# Mutating a minibinder against a YbjN domain protein

The target is a YbjN domain-containing protein from Cyanobacteriota.

Target sequence: MAISFVNHAQELTYNRTLDYLKSSMFKDSMHVLEDEPKFNLLYKETTLIEVEVLPWEIHPWEDSEVAIVRASSHITVGSTVDADLIQFLLSENRKMRFGAFQLDEAGQILFVHSILGGENMDLLELESCLLSVAAIATRYDDIITATSPYSA

Starting binder: EERVSDSDAEELIDRLASERSFKRIAKADEDDPDDAVSVVAGFLERFADFAASMDPDSYNYFLYKLYKRILKRIKNPKVKKRLEEVFFQLLR

Predicted starting complex, target first:
């Protein structure tokens, strides 16, 4: 079907993000959803990055149309998300220049970084955002993966 | 209406990603790439059908978890690329 944009800023941001992705390192490892302003990307064959183009829901200035690009990647764990893991990742957030580990509404861990979109969106900033999410998600997945049979 | 719970999804992933399944996949990846793709795509599709009632965020998370576990056993880049396409088709 077609994407139903909330405002012009969202549509502009989406089209600029799509144009960037089509010429990026992700051009052969991406999925453009038909009905949502969302892209699925695979980094180095394994790390899934979800990219959403969102209107700015909490912006206090109603007269300015604003949109963001939100990049996120889930950190998969071997069993359940426990309090020790949550505390560790919250502590690790201090090392992040941008973005943070979060819990989604289902209680799963993801790393999230957002940038301002719009007419003046900087493509180097967009690239840096995507690569940061990719690199951090990949690194911490390696550190946290505890599906080793011996750990049982 | 009964929904698939997180623990139900985890249980199915453990069954599909068993050591026996991994040995079969790894051998097929070496010997018969088309068979490797067929077997793994079947596992992903079985999970997708089972988990169809989950909310989209949970569904994507567990599908991704299964995908990553299986991908560790695949070395052939052509098999990986074909599986990537199946994975994208199943994401929501």
């Amino acid at each position: 079907m077609a994407i139903s944009f909330v405002n012009h800023a969202q549509e502009l941001t989406y089209n600029r993000t799509l144009d960037y992705l089509k010429s990026s390192m992700f051009k052969d490892s991406m999925h453009v959803l038909e009905d949502e302003p969302k892209f699925n990307l695979l980094y180095k064959e394994t790390t899934l990055i979800e990219v959403e183009v969102l209107p700015w829901e909490i912006h206090p200035w109603e007269d300015s149309e604003v949109a963001i690009v939100r990049a996120s990647s889930h950190i998969t764990v071997g069993s359940t998300v426990d309090a020790d893991l949550i505390q560790f990742l919250l502590s690790e957030n201090r090392k992040m220049r941008f973005g943070a580990f979060q819990l989604d509404e289902a209680g799963q861990i993801l790393f999230v970084h957002s940038i301002l979109g719009g007419e003046n969106m900087d493509l180097l900033e967009l690239e840096s955002c995507l690569l940061s999410v990719a690199a951090i998600a990949t690194r911490y997945d390696d550190i946290i993966t505890a599906t080793s049979p011996y750990s049982a | 209406e009964e929904r698939v719970s997180d623990s139900d999804a985890e249980e199915l992933i453990d069954r599909l990603a068993s050591e026996r399944s991994f040995k079969r996949i790894a051998k097929a990846d070496e010997d018969d790439p088309d068979d490797a793709v067929s077997v793994v795509a079947g596992f992903l599709e079985r999970f997708a059908d089972f988990a169809a009632s989950m909310d989209p965020d949970s569904y994507n998370y567990f599908l991704y978890k299964l995908y990553k576990r299986i991908l560790k056993r695949i070395k052939n880049p052509k098999v990986k690329k074909r599986l990537e396409e199946v994975f994208f088709q199943l994401l929501r």

Nothing here was measured: all structures and effects on binding are computed predictions.

## Helix 4 and the target's Thr76

The first mutant changed the binder's Lys65 and Lys68 to Leu. In helix 4, both lysines had touched target Thr76; Lys65 also hydrogen-bonded to the backbone of target Val77, and Lys68 formed a salt bridge with target Asp141. The mutant scored below the starting design. Leu65 still lay against Thr76 and Leu68 met target Thr46, but leucine cannot replace those polar bonds, which probably mattered.

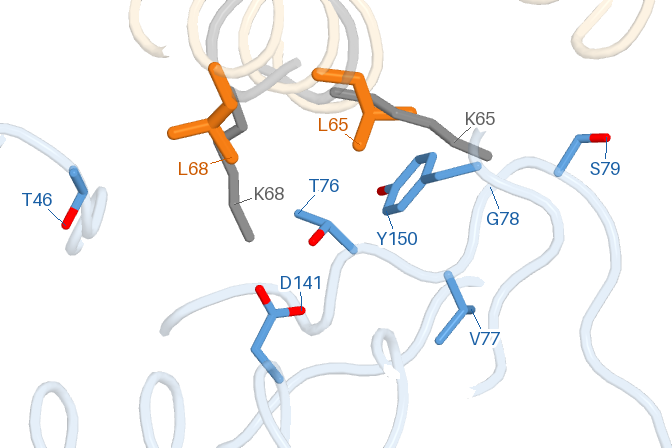
Lys65 and Lys68 to Leu near target Thr46, Thr76 and Asp141, with old side chains gray, new ones orange and target residues blue. Only one of the repeated predictions is pictured each time, with dashes for its possible hydrogen bonds; the discussion ignores those that don't recur across predictions.

Next came Asp6 to Glu and Tyr61 to Lys. Asp6, in helix 1, only grazed the target, while Tyr61 rested on target His74, Thr76 and Gln108 and made two hydrogen bonds. The pair was predicted to destabilize the complex. Lys61 found a salt bridge with target Asp104, but binder residues 61, 64, 65 and 68 all lost touch with Thr76, perhaps outweighing that gain.

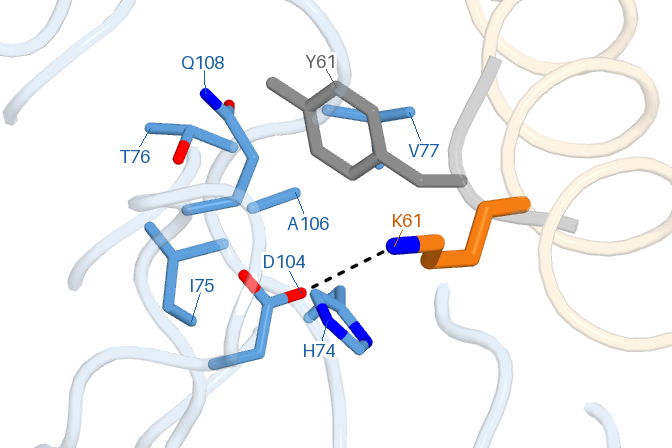
Tyr61 to Lys, with target His74, Thr76, Val77 and Asp104.

## Contacts from helices 4 and 5

Lys65 to Leu returned alongside Phe88 to Lys. Lys65 had contacted target Thr76 and Val77, and Phe88, in helix 5, had nestled among target Ser29, Met30, His31, Asn40 and Leu42. This mutant ranked far worse than the start. It could not be placed reliably on the target, plausibly because a charge suits the ring's snug site poorly.

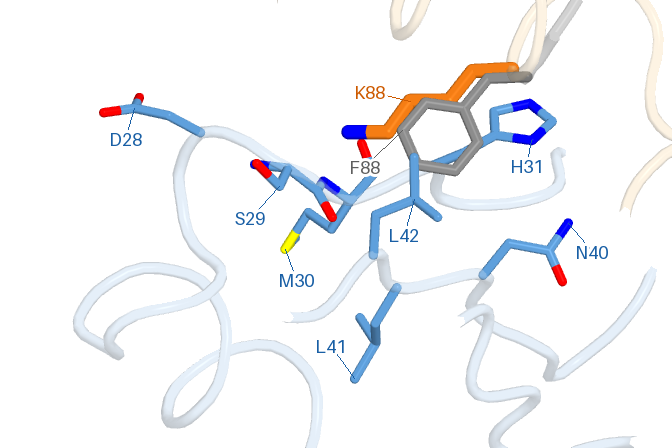
Phe88 to Lys, overlaid on the earlier pose beside target Met30, His31 and Leu42.

Another mutant combined Arg69 to Tyr with Phe88 to Tyr. Arg69 had hydrogen-bonded to the backbone of target Gly78, and Phe88 had occupied the patch around target Met30. Predicted binding was weaker. Tyr69 made no lasting contact. Tyr88 kept most of the ring's neighbors and bonded to the backbone of target Ser29, but binder Glu84 lost its hold on that serine, so the added hydroxyl may have displaced a useful contact.

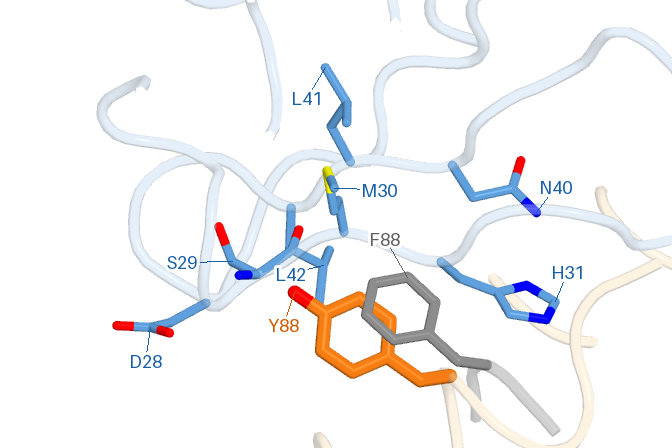
Phe88 to Tyr among target Ser29, Met30, His31 and Leu42.

Tyr61 and Tyr64 were then both changed to Asn. Both rings had leaned on target His74 and Thr76, and Tyr64 had also hydrogen-bonded to the backbone of target Thr46 and Leu48. The mutations were predicted to stabilize the complex, and this became the best design so far.

Asn61 bonded to the Thr76 backbone, Asn64 kept the bond to Thr46, and binder Phe62 came to rest on target Val77 and Gly78. Small amides may satisfy these backbone groups while letting the helix settle differently, though neither mutation was tested alone. Binder Asp57 now lay near the like-charged target Glu50.

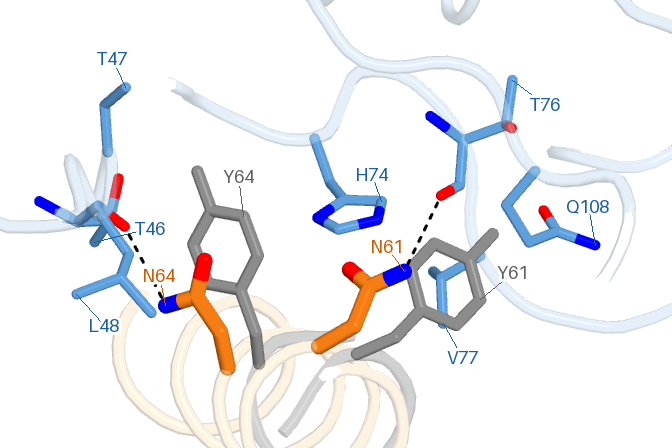
Tyr61 and Tyr64 to Asn, with target Thr46, Leu48, His74 and Thr76.

## The binder's two ends and their neighbors

With both asparagines carried forward, Phe62 went to Ala and Arg92 to Gln. Phe62 had covered target Val77 and Gly78, and the terminal Arg92 had bonded through its backbone to target Lys38. The mutant ranked worse than the best design so far. Both replacements only brushed the target; a methyl group likely covers too little of the loop that the ring had reached.

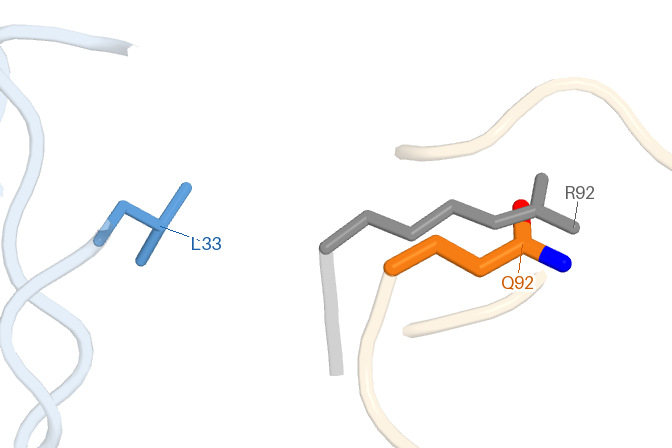
Arg92 to Gln near target Leu33.

Phe88 to Asp was paired with Arg92 to Lys, altering the ring beside target Met30 and Leu42 and the residue bonded to target Lys38. Predicted binding was much weaker. No dependable pose emerged. Lysine preserves arginine's charge, so the likelier cause was a short carboxylate where a hydrophobic ring had been.

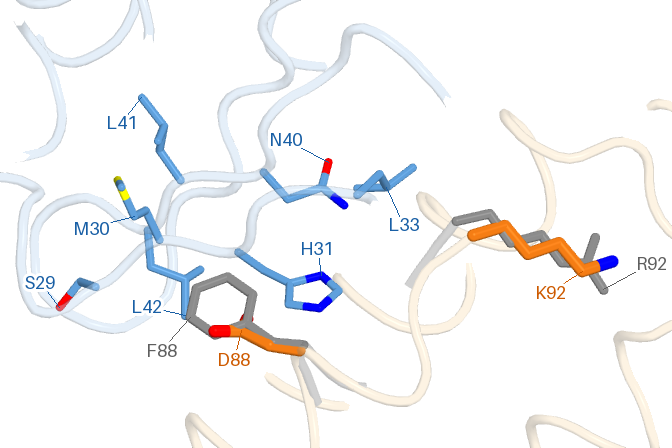
Phe88 to Asp and Arg92 to Lys, overlaid on the earlier pose with target Met30, Leu33 and Leu42.

Asp6 to Leu came with Arg92 to Gln. Asp6 had skimmed target Gly78 and Ala106, while Arg92 had its backbone bond to target Lys38. This scored below the best design so far. Leu6 reached target Gln108, and the Gln92 backbone bonded to both Lys38 and target Asn40, so the contacts do not explain the decline.

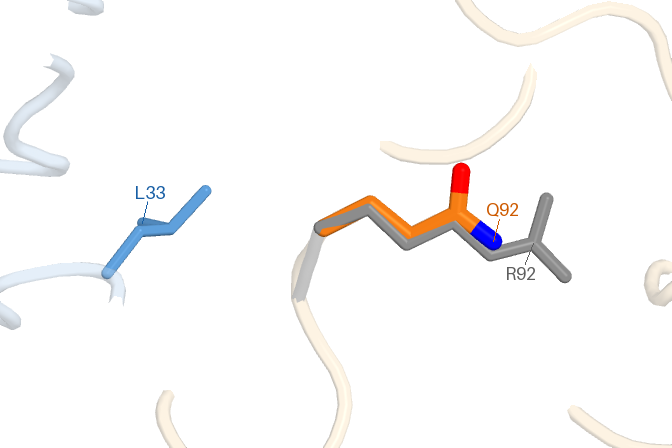
Arg92 to Gln, with target Leu33.

The next mutations were Glu10 to Ser and Phe88 to Met. Glu10, in helix 1, had hydrogen-bonded to target Ser79, and Phe88 had spanned the patch from target Ser29 to Leu42. They were predicted to destabilize the complex greatly. Ser10 lost the Ser79 bonds. Met88 kept four neighbors but not Ser29, and the salt bridge from binder Lys80 to target Glu45 disappeared. Two anchors may have loosened at once.

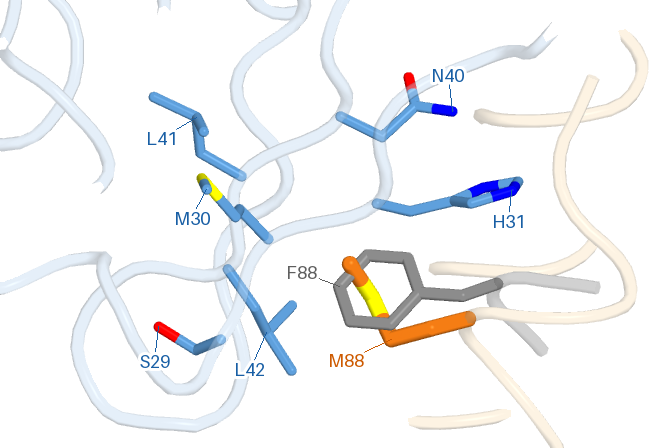
Phe88 to Met among target Met30, His31, Asn40 and Leu42.

## Along helix 4 and its surroundings

Lys68 to Arg was tried with Leu71 to Ser. Both old residues had pressed against target Thr46, and Leu71 also against target Glu45. The mutant scored far below the best design so far. Arg68 kept Thr46 and formed a salt bridge with target Asp141, but Ser71 no longer held any contact. Losing leucine's nonpolar cover probably cost more than the ion pair returned.

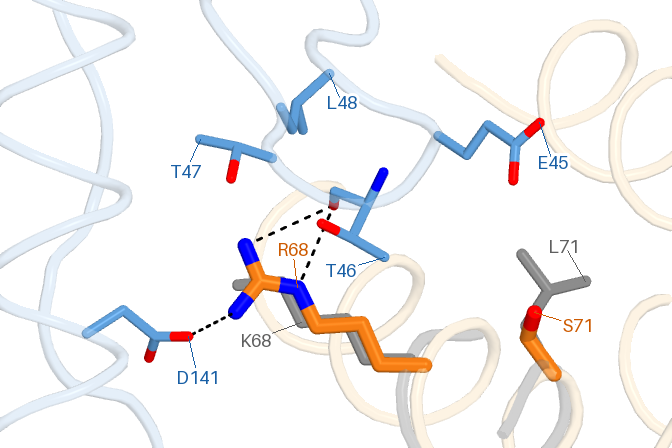
Lys68 to Arg and Leu71 to Ser, with target Glu45, Thr46 and Asp141.

Then Glu10 became Asp and Lys65 became Pro. Glu10 had bonded to target Ser79, and Lys65 had rested on target Val77. The ranking was much worse. The binder's position was uncertain; proline lacks the backbone NH that a helix relies on and may have distorted helix 4, while aspartate shortens the reach toward Ser79.

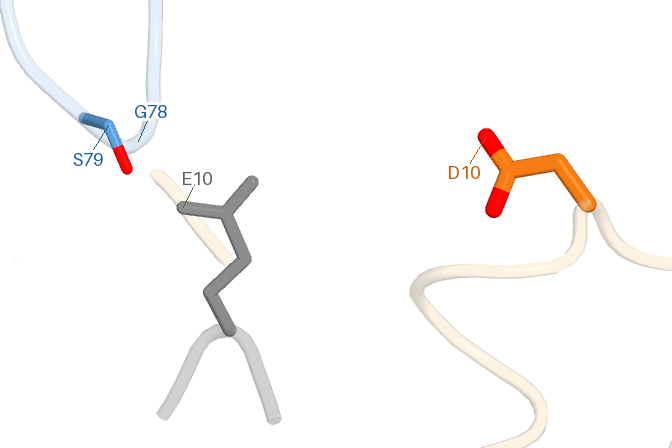
Glu10 to Asp, overlaid on the earlier pose beside target Gly78 and Ser79.

Asp14 to Ala and Arg69 to Glu altered two residues with no persistent target contact in the best design so far. The mutant was predicted to bind more weakly. Neither replacement gained a contact, leaving the result unexplained, although reversing a charge could matter at a distance or within the binder.

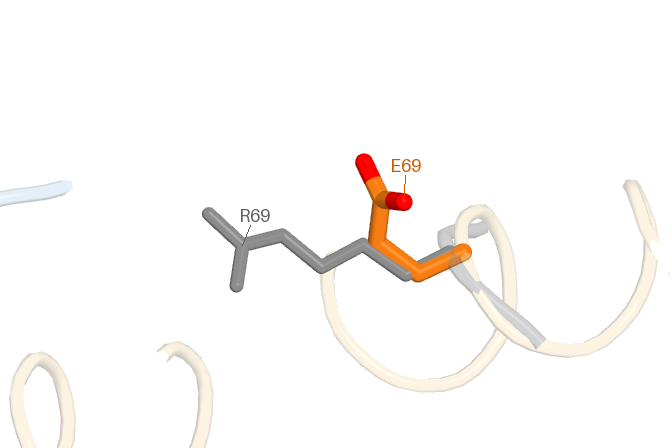
Arg69 to Glu, with no target residue near enough to draw.

## Helix 5 and the sheet-facing side of helix 4

Glu84 to Gln accompanied Phe88 to Thr. Both old residues had touched target Ser29 and Leu42, with Glu84 hydrogen-bonding to the serine. Together the mutations were predicted to destabilize the complex severely. No trustworthy arrangement was found. Threonine is small and branched, and probably could not stand in for the broad ring.

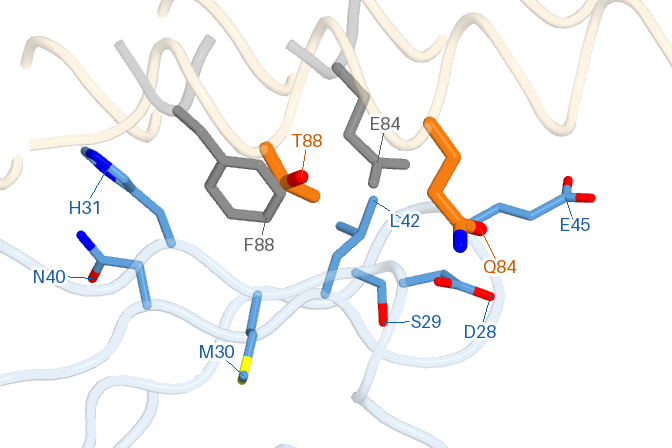
Glu84 to Gln and Phe88 to Thr, with target Ser29, Met30 and Leu42.

Asn61 to Phe and Phe88 to Asn exchanged an amide and a ring. Asn61 had bonded to the backbone of target Thr76, and Phe88 had sat against target Met30 and Leu42. This ranked far worse, with no well-defined pose. Either mutation could have been responsible, since one removed a hydrogen-bonding group and the other a large nonpolar surface.

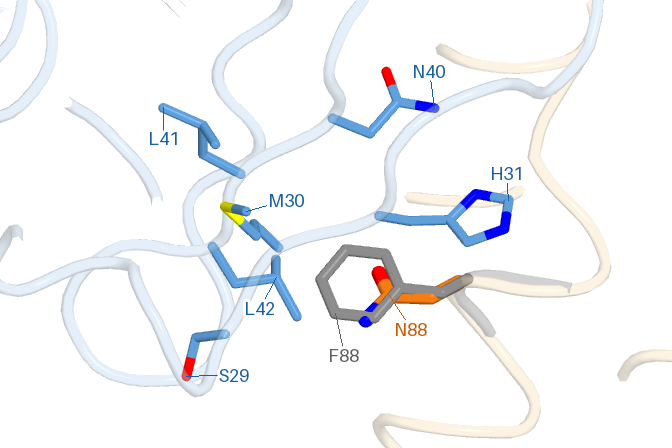
Phe88 to Asn, overlaid on the earlier pose with target Met30, His31 and Leu42.

Ser58 and Asn61 were both changed to Asp. Ser58 had lightly touched target Ala106, while Asn61 contacted target His74, Thr76 and Val77. Predicted binding weakened sharply. The binder had no clear placement, possibly because two more negative charges sat poorly near the target's acidic residues. Aspartate also cannot donate a hydrogen bond as asparagine does.

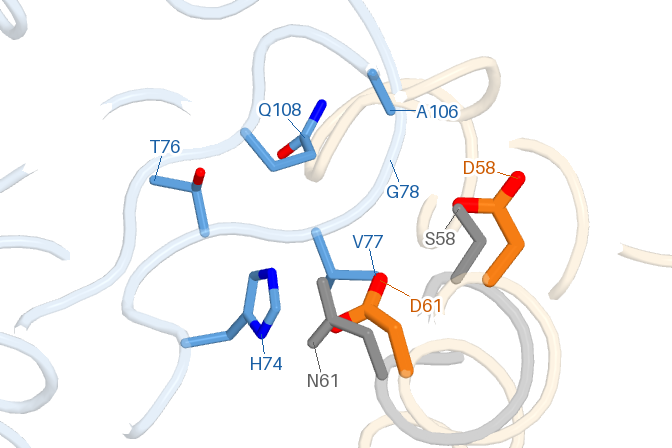
Ser58 and Asn61 to Asp, overlaid on the earlier pose with target His74, Thr76 and Ala106.

Ser58 to Trp was combined with Lys68 to Tyr. The serine had been at the edge of target Ala106, and the lysine against target Thr46. The score fell far below that of the best design so far. Without a reliable pose the cause is unclear, but the rings may have crowded the interface, and Tyr68 gave up a positive charge near target Asp141.

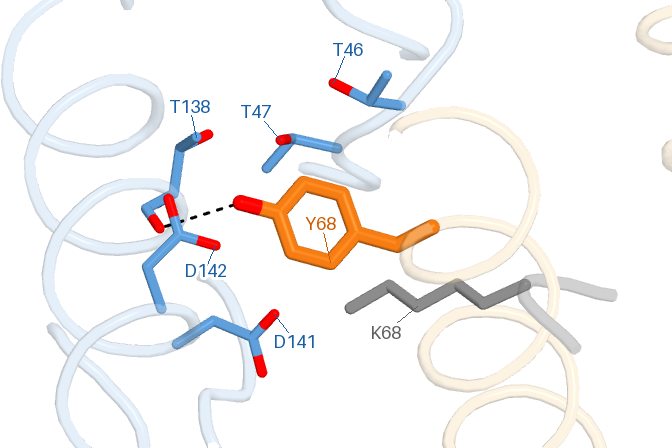
Lys68 to Tyr, with target Thr46, Thr138 and Asp141.

Ser53 to Thr came with Asp57 to Arg. Ser53, in a loop, had no regular target contact, while Asp57, in helix 4, lay close to target Glu50. This mutant was predicted to bind more tightly and became the best design so far.

Arg57 formed salt bridges with target Glu50 and Glu52 and lay against target His74, while Thr53 still made no steady contact. Turning repulsion into attraction is the likely explanation, although the two mutations were never separated.

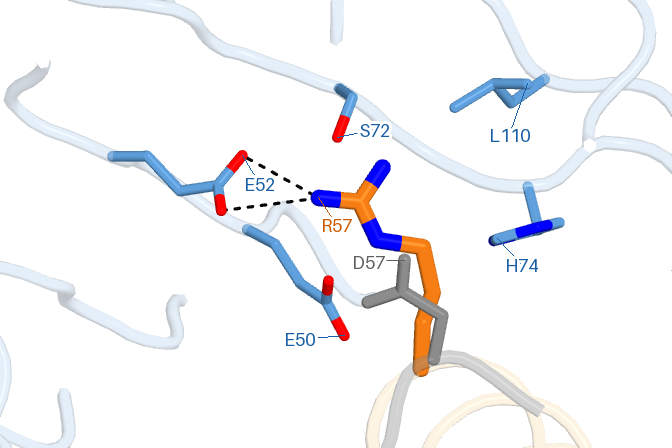
Asp57 to Arg, with target Glu50, Glu52 and His74.

On that new background, Glu84 became Gln and Arg92 became Asn. Glu84 had hydrogen-bonded to target Ser29, and the Arg92 backbone to target Lys38. The mutant ranked much worse. Gln84 bonded to the backbone of target Asp28 instead, Asn92 added a backbone bond to target Asn40, and binder Glu10 lost its bond to the backbone of target Ser79. These modest shifts do not fully account for so large a drop.

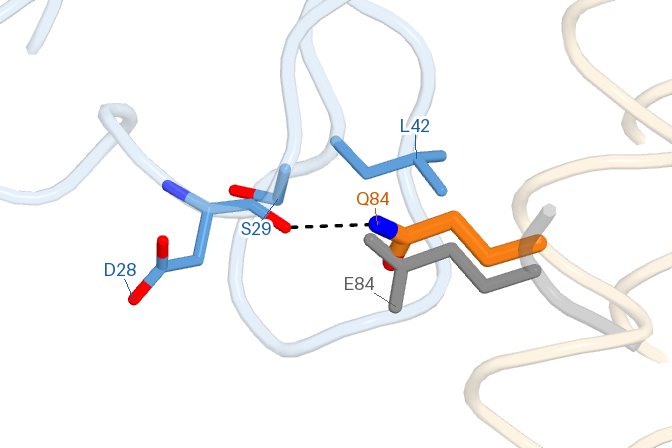
Glu84 to Gln, with target Asp28, Ser29 and Leu42.

## The whole interface

The best design overall carried Ser53 to Thr, Asp57 to Arg, Tyr61 to Asn and Tyr64 to Asn. It ranked far better than the start, and its interface was modelled with confidence.

Final binder: EERVSDSDAEELIDRLASERSFKRIAKADEDDPDDAVSVVAGFLERFADFAATMDPRSYNNFLNKLYKRILKRIKNPKVKKRLEEVFFQLLR

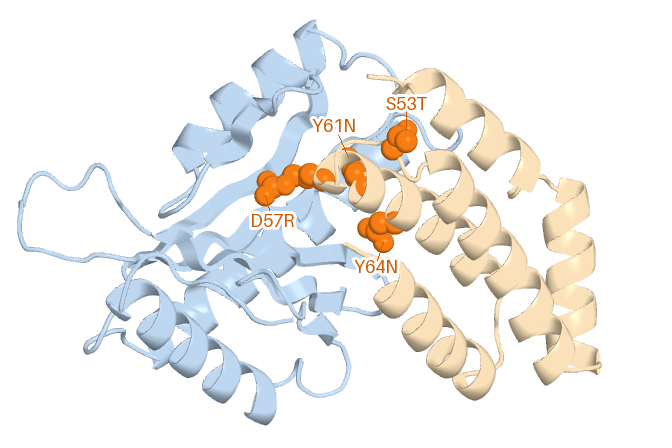
The final complex, with the target pale blue, the binder pale orange and the changed side chains as orange spheres.

The predictions favor a helix 4 with a long, positive side chain at 57, facing target Glu50 and Glu52, and small neutral amides at 61 and 64, beside target His74 and the Thr46 backbone. They also favor keeping Phe62 on target Gly78, Lys65 on target Val77, Lys68 near target Asp141 and the nonpolar Leu71 on target Thr46.

In helix 5, they favor phenylalanine at 88, against target Met30, His31 and Leu42. Every mutant that replaced it ranked worse, with the tyrosine mutant losing least, though each carried a second mutation. Binder Phe87 and Leu91 extend this nonpolar face, while Glu84 bonds to target Ser29, Lys80 pairs with target Glu45 and Glu10 reaches target Ser79. Arg92 also appears worth keeping, for reasons the contacts leave unclear.

The models argue against added negative charge at 58 and 61, proline within helix 4, bulky rings at 58 and 68 together, and small or charged replacements for the binder's Phe88.